Student: An isoleucine in a loop of the target sits amid the site, touched by both CDR1 and CDR2 of our nanobody. The target is the glucose-specific phosphotransferase enzyme IIA component from Actinomycetes.

Target sequence: MLDLLRKWKRQIVGETHMEPHVAHEALYRPVQGRAVDITEVPDPVFAQKIMGDGFAVLPDEGVFRAPVAGELVLVAETMHAFAIRTDAGAEVLVHIGIDTVGLKGEGFTAHAQAGRWVQAGEPIISCDLRSQEAKVPSMITPVVVTNGDRFTMTGRNLSAANDGAVAVIVSN

Starting nanobody: QVQLQESGGGLVQPGGSLRLSCAASGSVSGILYMGWYRQPPGKQREWVATINRIGKTLYADSVKGRFAISRDNAKNTVYLQMNDLKPEDTAVYYCNAVLIDDESWGQGTQVTVSS

Folding the sequences together gives this model.
């Protein structure tokens, strides 16, 4: 009886938390490098946030990792982009470089397949950074939340250490 | 798996107006942004305007101040209001929807601005 009443109270308190079910998803760099404001991307679809709010990384290396845990819902056929859906439903796109779709997969290697769950920091796509830099306008790598109608990026820290969160995704 | 149906094209005099519509159906929840392109006679298809899920817009310089893109989320429809039309706006206008790993195109609608 007492334990049932305590369980019942815990259920009521949990439901009465009445939080809007705010998800807090820390968002990390997909690649080592300098994090910069999304507005610095030399492509207006990213810079003007048409794809969504985000940040970008000027990479120092060629290993692009999951910036957040979730389901890997896309690895582009040309391996220039991948997308993750978090447990809360946030959709995070990593776009590797600018005009890199035109490389038609040359110089990229996929390390994970769409449809599986990945952890933050897990390698997804790699390339020889210096080789790719010679072929495209920039290897700057936007990281965007594509469903901004449901999720907001906040808590930006572009100076974060390599293992530190650059932003937080919260549900609206 | 998104289908797009344009309508609203036609013949108009210089200085006139037209409103194009693009109704989207199918897997519409996956659309990241939609837009309009046009193909003038004998020329390559060129970008005109874009609108995203939250209503942010972007325009080609040639149409800024004359064209307005908008959306009705309840109808999954995007509009292009074209004002102060000029002969050089004559083209087939195509609706486009961009998904995370795909894109869809409408069949096109003809706009003719005759002097």
């Amino acid at each position: 009886m007492l334990d049932l009443l305590r369980k019942w109270k815990r259920q009521i308190v949990g439901e009465t938390h009445m939080e809007p079910h705010v998800a807090h998803e820390a968002l990390y760099r997909p690649v080592q490098g300098r994090a910069v404001d999304i507005t610095e991307v030399p492509d207006p679809v990213f810079a003007q946030k048409i794809m969504g709010d985000g940040f970008a990384v000027l990479p120092d290396e060629g290993v692009f990792r999951a910036p957040v845990a979730g389901e890997l819902v896309l690895v582009a056929e040309t391996m220039h982009a991948f997308a993750i859906r978090t447990d809360a439903g946030a959709e995070v796109l990593v776009h590797i470089g600018i005009d890199t779709v035109g490389l038609k997969g040359e110089g990229f290697t996929a390390h994970a397949q769409a449809g599986r769950w990945v952890q933050a920091g897990e390698p997804i796509i790699s390339c020889d950074l210096r080789s790719q830099e010679a072929k495209v306008p920039s290897m700057i790598t936007p990281v965007v939340v594509t469903n901004g109608d449901r999720f907001t990026m906040t808590g930006r820290n572009l100076s974060a250490a390599n293992d530190g969160a650059v932003a937080v995704i919260v549900s609206n | 798996q998104v289908q797009l149906q344009e309508s609203g094209g036609g013949l108009v005099q210089p200085g006139g107006s037209l409103r194009l519509s693009c109704a989207a159906s199918g897997s519409v929840s996956g659309i990241l942004y939609m837009g309009w392109y046009r193909q003038p006679p004998g020329k390559q298809r060129e970008w005109v305007a874009t609108i995203n899920r939250i209503g942010k817009t972007l325009y080609a310089d040639s149409v800024k101040g004359r064209f307005a893109i908008s959306r009705d989320n309840a109808k999954n429809t995007v509009y292009l209001q074209m004002n102060d039309l000029k002969p050089e706006d004559t083209a087939v206008y195509y609706c486009n929807a961009v998904l995370i790993d795909d894109e869809s195109w409408g069949q096109g609608t003809q706009v003719t601005v005759s002097s």

Tutor: That is target Ile50. Numbering runs sequentially along each chain, without an antibody scheme. The structures and binding effects here are computed estimates, unconfirmed by experiment. Each mutant is compared with the template, the best design so far.

Student: In the binder's CDR3, Ile100 and Asp101 both rest against target Leu74. Is Ile100→Phe + Asp101→Arg harmful or helpful?

Tutor: Harmful, the prediction says. The mutant has no reliable docked position. Added bulk or the reversed charge could be responsible, but the pair cannot separate them.

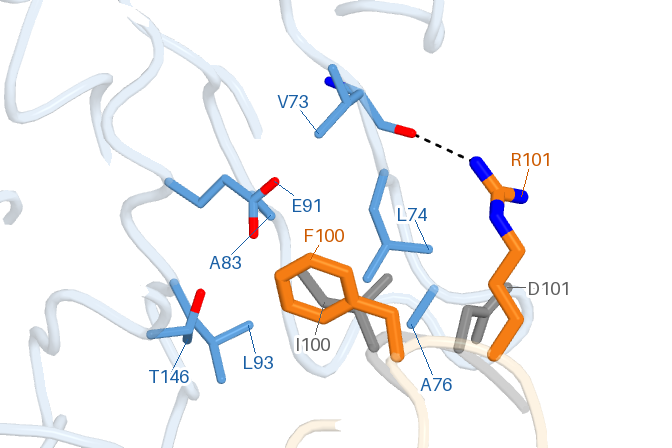
Ile100→Phe + Asp101→Arg near target Leu74, with old side chains gray, new ones orange and target residues blue. Throughout, dashed lines are the polar contacts of just the one model drawn; some don't hold up in repeat predictions, and the text doesn't count them.

Student: In CDR2, Lys56 touches target Lys49 and Ile50, while Leu58 touches Gln48 and Ile50. Would you keep or drop Lys56→Val + Leu58→Met?

Tutor: Keep it; predicted binding improves, making this the template. Val56 only grazes the target, but Met58 adds target Pro44 to the leucine's contacts. Flexible methionine may fit this helix better, and removing a positive charge beside target Lys49 may also help.

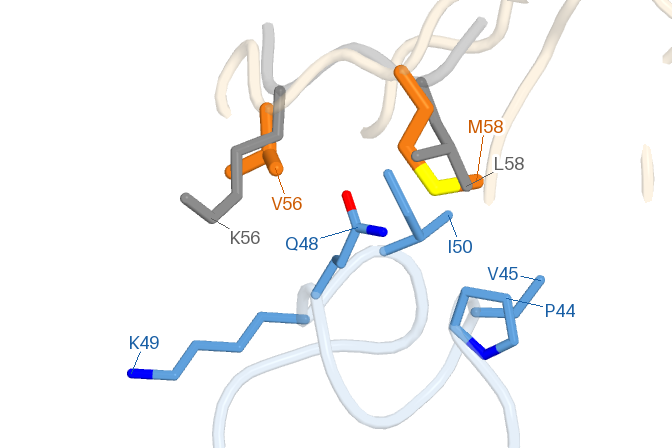
Lys56→Val + Leu58→Met beside target Pro44, Gln48, Lys49 and Ile50.

Student: In CDR1, Leu32 contacts target Met51 and Thr146, and Tyr33 lies against Val45, Ile50 and Met51. Does Leu32→Asp + Tyr33→Trp favour binding?

Tutor: It strongly disfavours predicted binding, and no dependable pose emerges. A charge and a larger ring both meet a mostly hydrophobic patch, so either could be at fault.

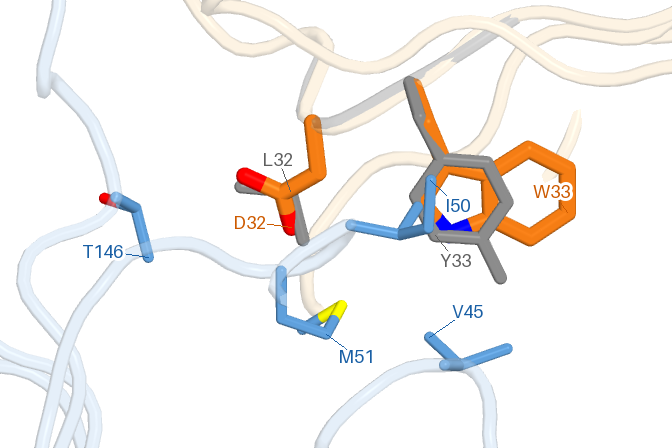
Leu32→Asp + Tyr33→Trp laid onto the template's pose, near target Val45, Ile50, Met51 and Thr146.

Student: Tyr33→Arg replaces that same ring on target Val45, Ile50 and Met51. Does it outperform the template?

Tutor: No, it is predicted to underperform badly, with no settled placement. These nonpolar side chains presumably offer nothing to compensate for burying arginine's charge.

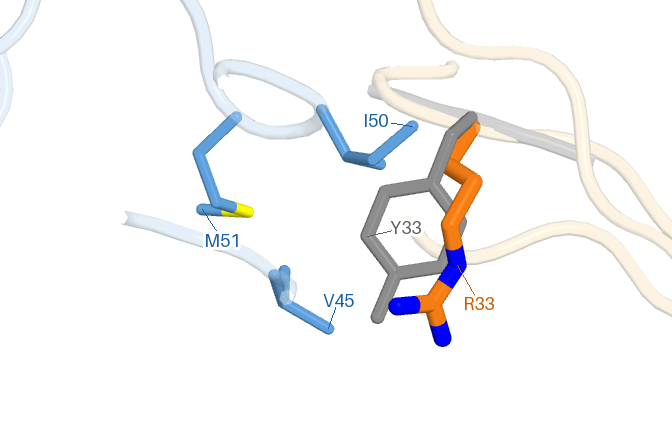
Tyr33→Arg laid onto the template's pose, near target Val45, Ile50 and Met51.

Student: Binder Ile100 now touches target Leu74 and Leu93. Does Ile100→Pro give better affinity?

Tutor: No, much poorer computed affinity. Proline only brushes Leu74 and loses Leu93. It probably lacks the reach for these strand residues, and may constrain the CDR3 backbone.

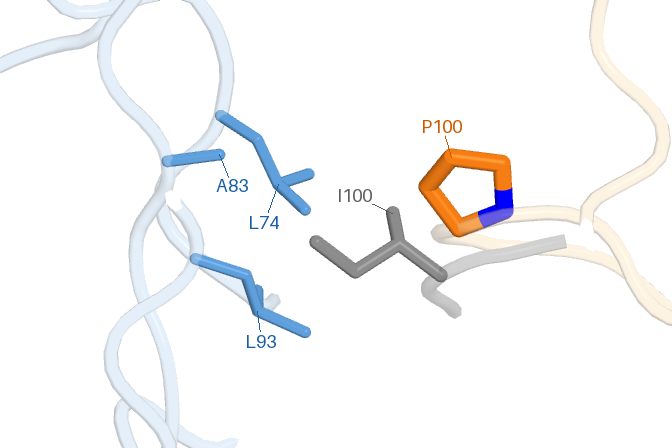
Ile100→Pro facing target Leu74 and Leu93.

Student: Should Tyr33→Trp alone, over target Val45, Ile50 and Met51, go into affinity maturation?

Tutor: No; it seems to undermine modelled binding severely, leaving no trustworthy pose. Tryptophan is therefore enough to cause such a loss without Asp32. The space may be too tight for its double ring.

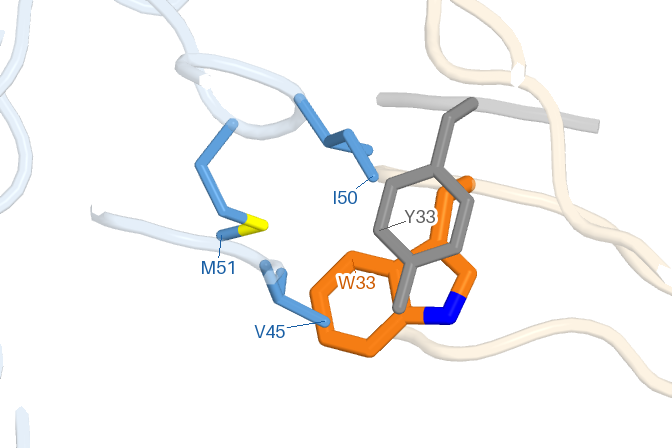
Tyr33→Trp beside target Val45, Ile50 and Met51.

Student: Binder Val56 only grazes target Gln48 and Ile50. Is Val56→Tyr harmful or helpful?

Tutor: Apparently harmful in the model. Tyrosine settles against target Lys49, and binder Met58 gains target Val45, so the contacts leave the loss unexplained.

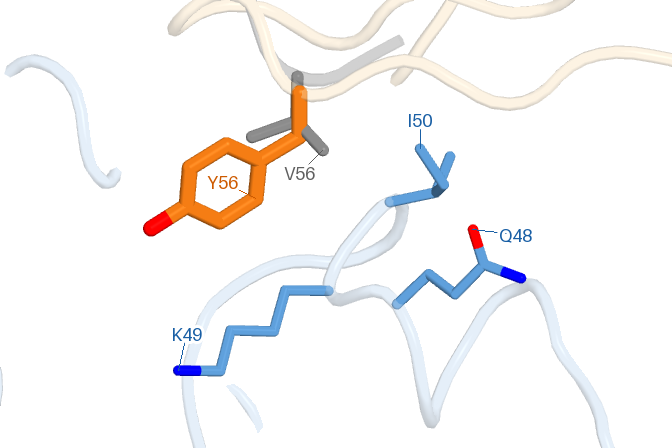
Val56→Tyr near target Gln48, Lys49 and Ile50.

Student: Binder Asn52 hydrogen-bonds to the backbone of target Lys49 and touches Ile50, while Ile54 meets target Gly148 and Asp149. Keep or drop Asn52→Val + Ile54→Gly?

Tutor: Drop it; predicted binding suffers greatly, and the docking becomes uncertain. Valine's side chain cannot hydrogen-bond, and glycine gives up packing and may loosen CDR2. Either could matter.

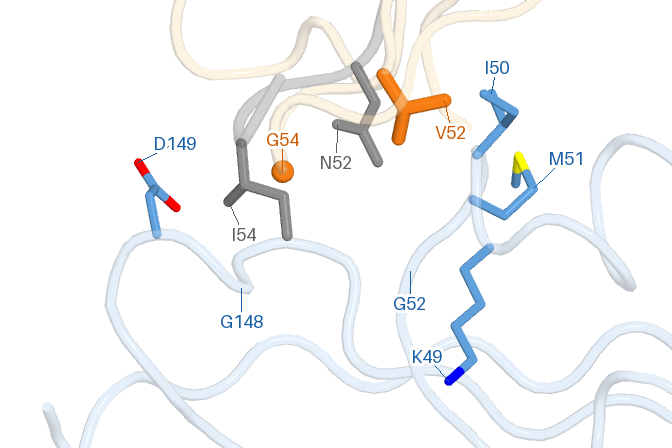
Asn52→Val + Ile54→Gly laid onto the template's pose, near target Lys49, Ile50, Gly148 and Asp149.

Student: Comment on Leu32→Asn + Tyr33→Leu, where the old residues cover target Val45, Ile50, Met51 and Thr146.

Tutor: It disfavours modelled binding. The pose moves, Asn32 only skims Met51 and Thr146, and Leu33 retains just Ile50. Binder Met58 picks up Val45, but that seems insufficient to replace the lost CDR1 packing.

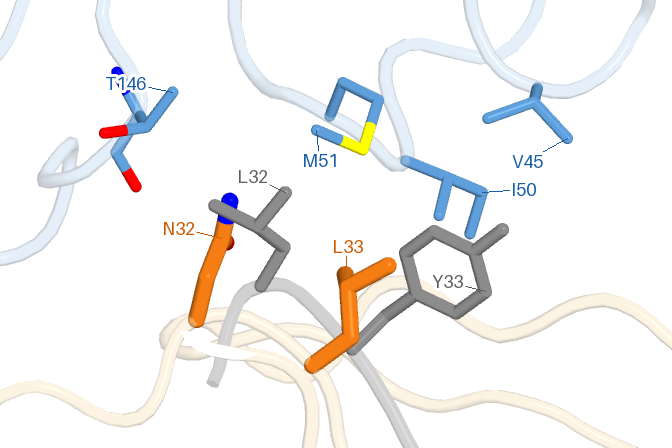
Leu32→Asn + Tyr33→Leu against target Val45, Ile50, Met51 and Thr146.

Student: In CDR2, Arg53 hydrogen-bonds to the backbone of target Thr146 and lies against Asn147. Does Arg53→Leu outperform the template?

Tutor: No, it falls far short in the prediction, with no convincing pose. Leucine cannot make that bond. It also lacks a charge to complement target Glu91 and Asp149, which form salt bridges with the arginine in the starting design.

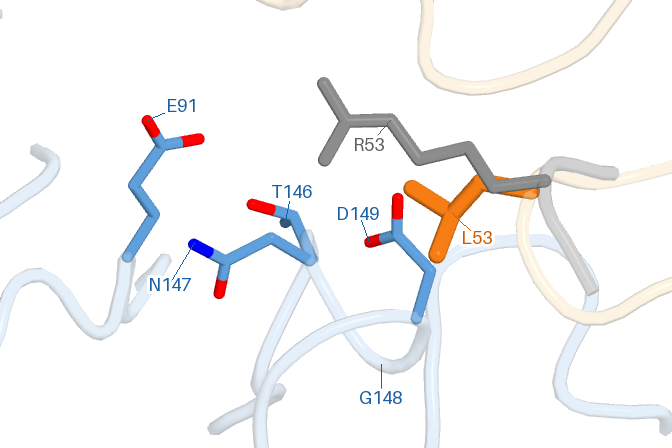
Arg53→Leu laid onto the template's pose, near target Glu91, Thr146, Asn147 and Asp149.

Student: Binder Thr50, in CDR2, touches target Ile50. Does Thr50→Val give better affinity?

Tutor: Yes, better predicted affinity, and it becomes the template. The contact is unchanged. Valine has nearly threonine's shape, with a methyl replacing the hydroxyl, which probably suits a hydrophobic neighbour.

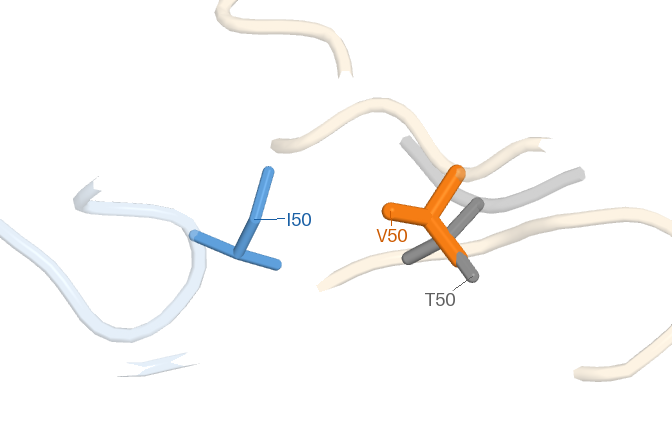
Thr50→Val in the binder, next to target Ile50.

Student: Binder Leu32 now touches target Met51, and Tyr33 still spans Val45, Ile50 and Met51. Should Leu32→Asn + Tyr33→Val go into maturation?

Tutor: No; computed binding drops sharply. Asn32 hydrogen-bonds to the Met51 backbone and touches Thr146, but Val33 reaches only Ile50. The new bond apparently cannot make up for the lost hydrophobic coverage, though neither substitution is isolated.

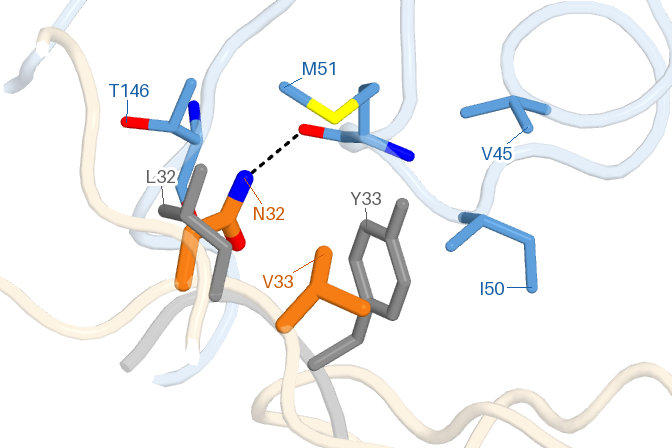
Leu32→Asn + Tyr33→Val near target Val45, Ile50, Met51 and Thr146.

Student: Leu32 rests on target Met51, and CDR2's Thr57 lightly touches target Gln48 and Ile50. Is Leu32→Tyr + Thr57→Ser harmful or helpful?

Tutor: Helpful, by the prediction, so both are carried forward. Tyr32 spans target Met51, Leu93 and Thr146, while Ser57 only grazes Ile50. The pose shifts, and binder Ile100 gains target Ala76, Ala81 and a hydrogen bond from its own backbone to His80. Binder Asn52 loses its bond to target Lys49, and Arg53 its salt bridge to target Asp149. Broader packing may outweigh those losses, although the tyrosine cannot take sole credit.

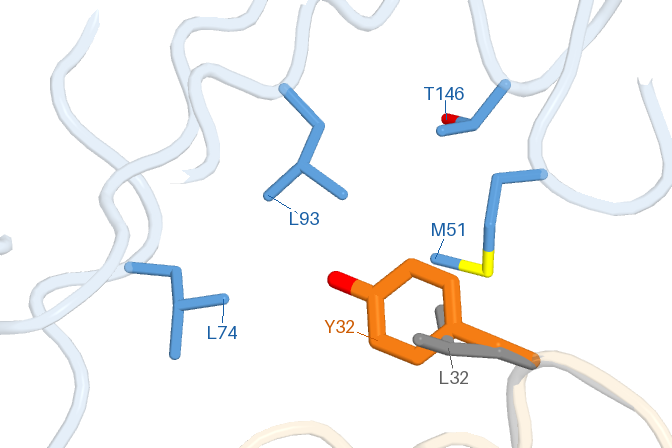
Leu32→Tyr near target Met51, Leu93 and Thr146, with the old binder laid onto the new pose.

Student: So Ile100 packs against target Leu74, Ala76, Ala81 and Leu93, with its backbone bonded to His80. Keep or drop Ile100→Leu?

Tutor: Drop it; binding is expected to suffer. Leucine keeps only Leu74 and Leu93, the pose shifts, and binder Asp101 loses its bond to the target Thr78 backbone. Isoleucine's branching close to the backbone may be what seats CDR3 here.

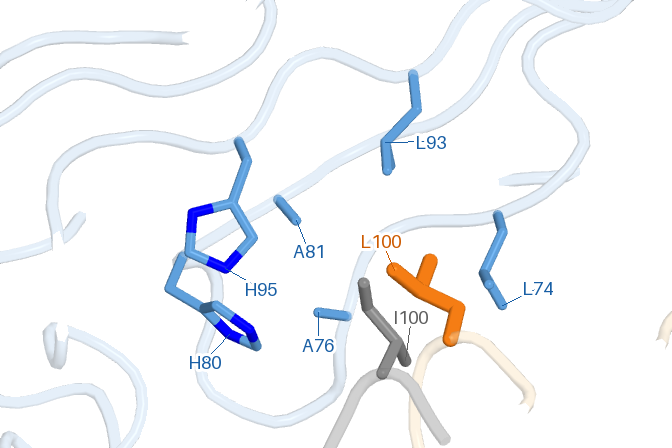
Ile100→Leu among target Leu74, Ala76, His80, Ala81 and Leu93.

Student: Binder Tyr32 touches target Met51, Leu93 and Thr146, and Met58 touches Pro44, Val45, Gln48 and Ile50. How does Tyr32→Phe + Met58→Leu affect binding?

Tutor: It disfavours binding in the model. Phe32 keeps only Met51, and Leu58 only Gln48. Both lose contacts, so the shorter reach of either may contribute.

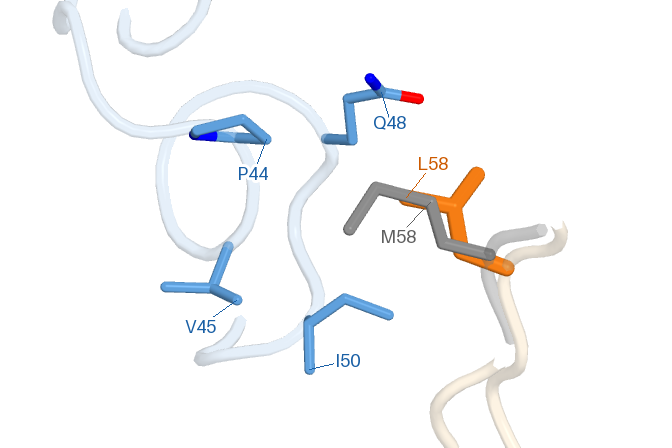
Met58→Leu beside target Pro44, Val45, Gln48 and Ile50.

Student: Binder Asp101 touches target Ala76 and hydrogen-bonds to the backbone of Glu77 and to Thr78, though it sits near Glu77's like charge. With Tyr32 on target Met51, Leu93 and Thr146, does Tyr32→Glu + Asp101→Lys outperform the template?

Tutor: No, it is predicted to do far worse. Glu32 loses Leu93, Lys101 touches only target Leu74, and the shifted pose costs Ile100 its Ala76, His80 and Ala81 contacts. Aspartate's hydrogen bonds may be worth more than relieving the repulsion, but placing Glu32 against a methionine could also hurt.

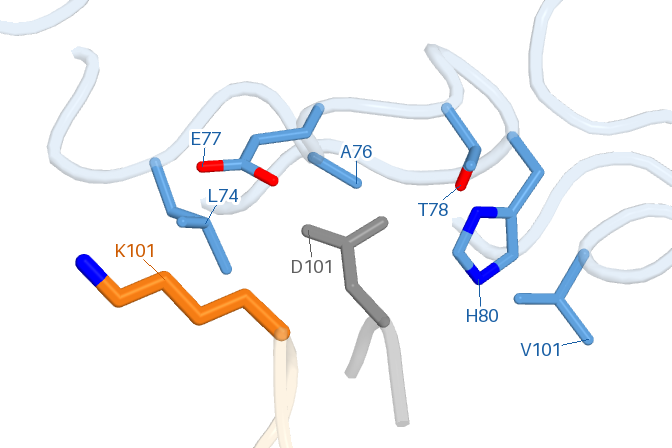
Asp101→Lys near target Leu74, Ala76, Glu77 and Thr78.

Student: Tyr32 and Ile100 share target Leu93, with Met51 and Thr146 under the tyrosine and Leu74, Ala76 and Ala81 under the isoleucine. Does Tyr32→Met + Ile100→Asn give better affinity?

Tutor: No, far poorer predicted affinity, with no reliable placement. A polar amide probably suits those leucines and alanines badly, and losing the ring may add to the cost.

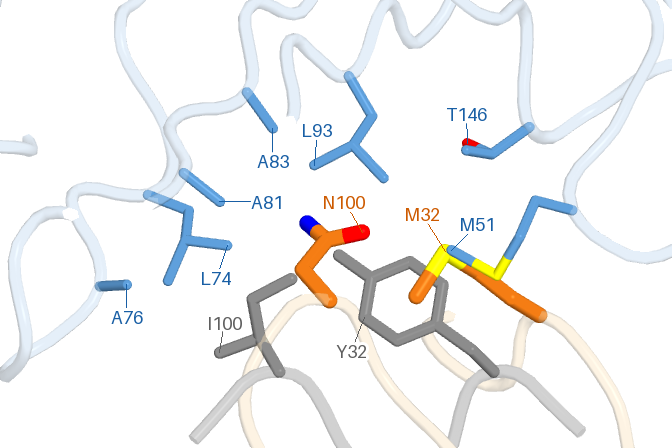
Tyr32→Met + Ile100→Asn near target Met51, Leu74, Ala76, Ala81 and Leu93.

Student: Binder Ile54 lies against target Gly148 and Asp149. Should Ile54→Tyr go into maturation?

Tutor: Yes; it seems to boost computed binding and becomes the template. Tyrosine keeps both contacts, adds target Asn147 and hydrogen-bonds to the Gly148 backbone. Glycine leaves the backbone exposed, which probably suits a flat ring with a polar tip.

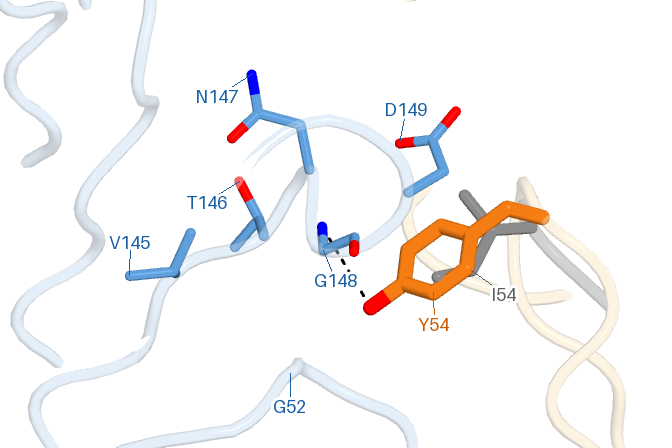
Ile54→Tyr along target Asn147, Gly148 and Asp149.

Student: Which design is best overall?

Tutor: That one, carrying Leu32→Tyr + Thr50→Val + Ile54→Tyr + Lys56→Val + Thr57→Ser + Leu58→Met. Its interface is modelled with confidence, and it is predicted to bind far better than the start.

Final nanobody: QVQLQESGGGLVQPGGSLRLSCAASGSVSGIYYMGWYRQPPGKQREWVAVINRYGVSMYADSVKGRFAISRDNAKNTVYLQMNDLKPEDTAVYYCNAVLIDDESWGQGTQVTVSS

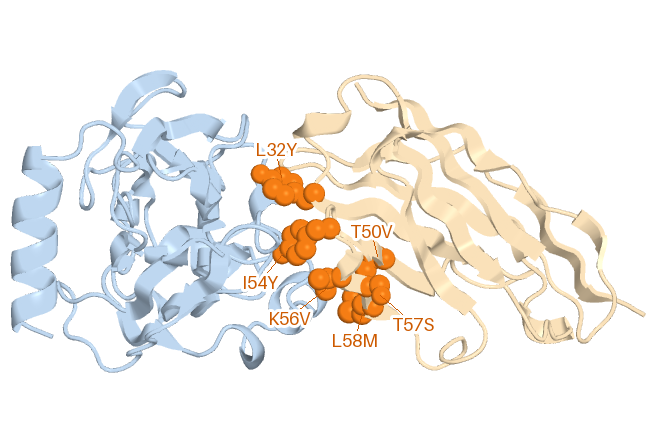
The final complex, with the target pale blue, the binder pale orange and side chains that differ from the start as orange spheres.

Student: What does this target want from a binder?

Tutor: The predictions favour close hydrophobic coverage of target Val45, Ile50 and Met51. Binder Tyr33 spans all three, Val50 adds a small nonpolar contact, and Met58 reaches along the helix. Tyr32 covers Met51 and Thr146, though it and Met58 each arrive with a second substitution. On the target's strands, branched Ile100 is preferred against Leu74, Ala81 and Leu93.

The polar contacts come from binder Asn52 to the target Ile50 backbone, Arg53 to Glu91 and the Thr146 backbone, Tyr54 to the Gly148 backbone, and Asp101 to Glu77 and Thr78.

The predictions argue against tryptophan or arginine at binder position 33, leucine at 53, tyrosine at 56, and proline or even leucine at 100. Paired substitutions also suggest avoiding smaller side chains at 33, acids at 32 and positive charges at 101.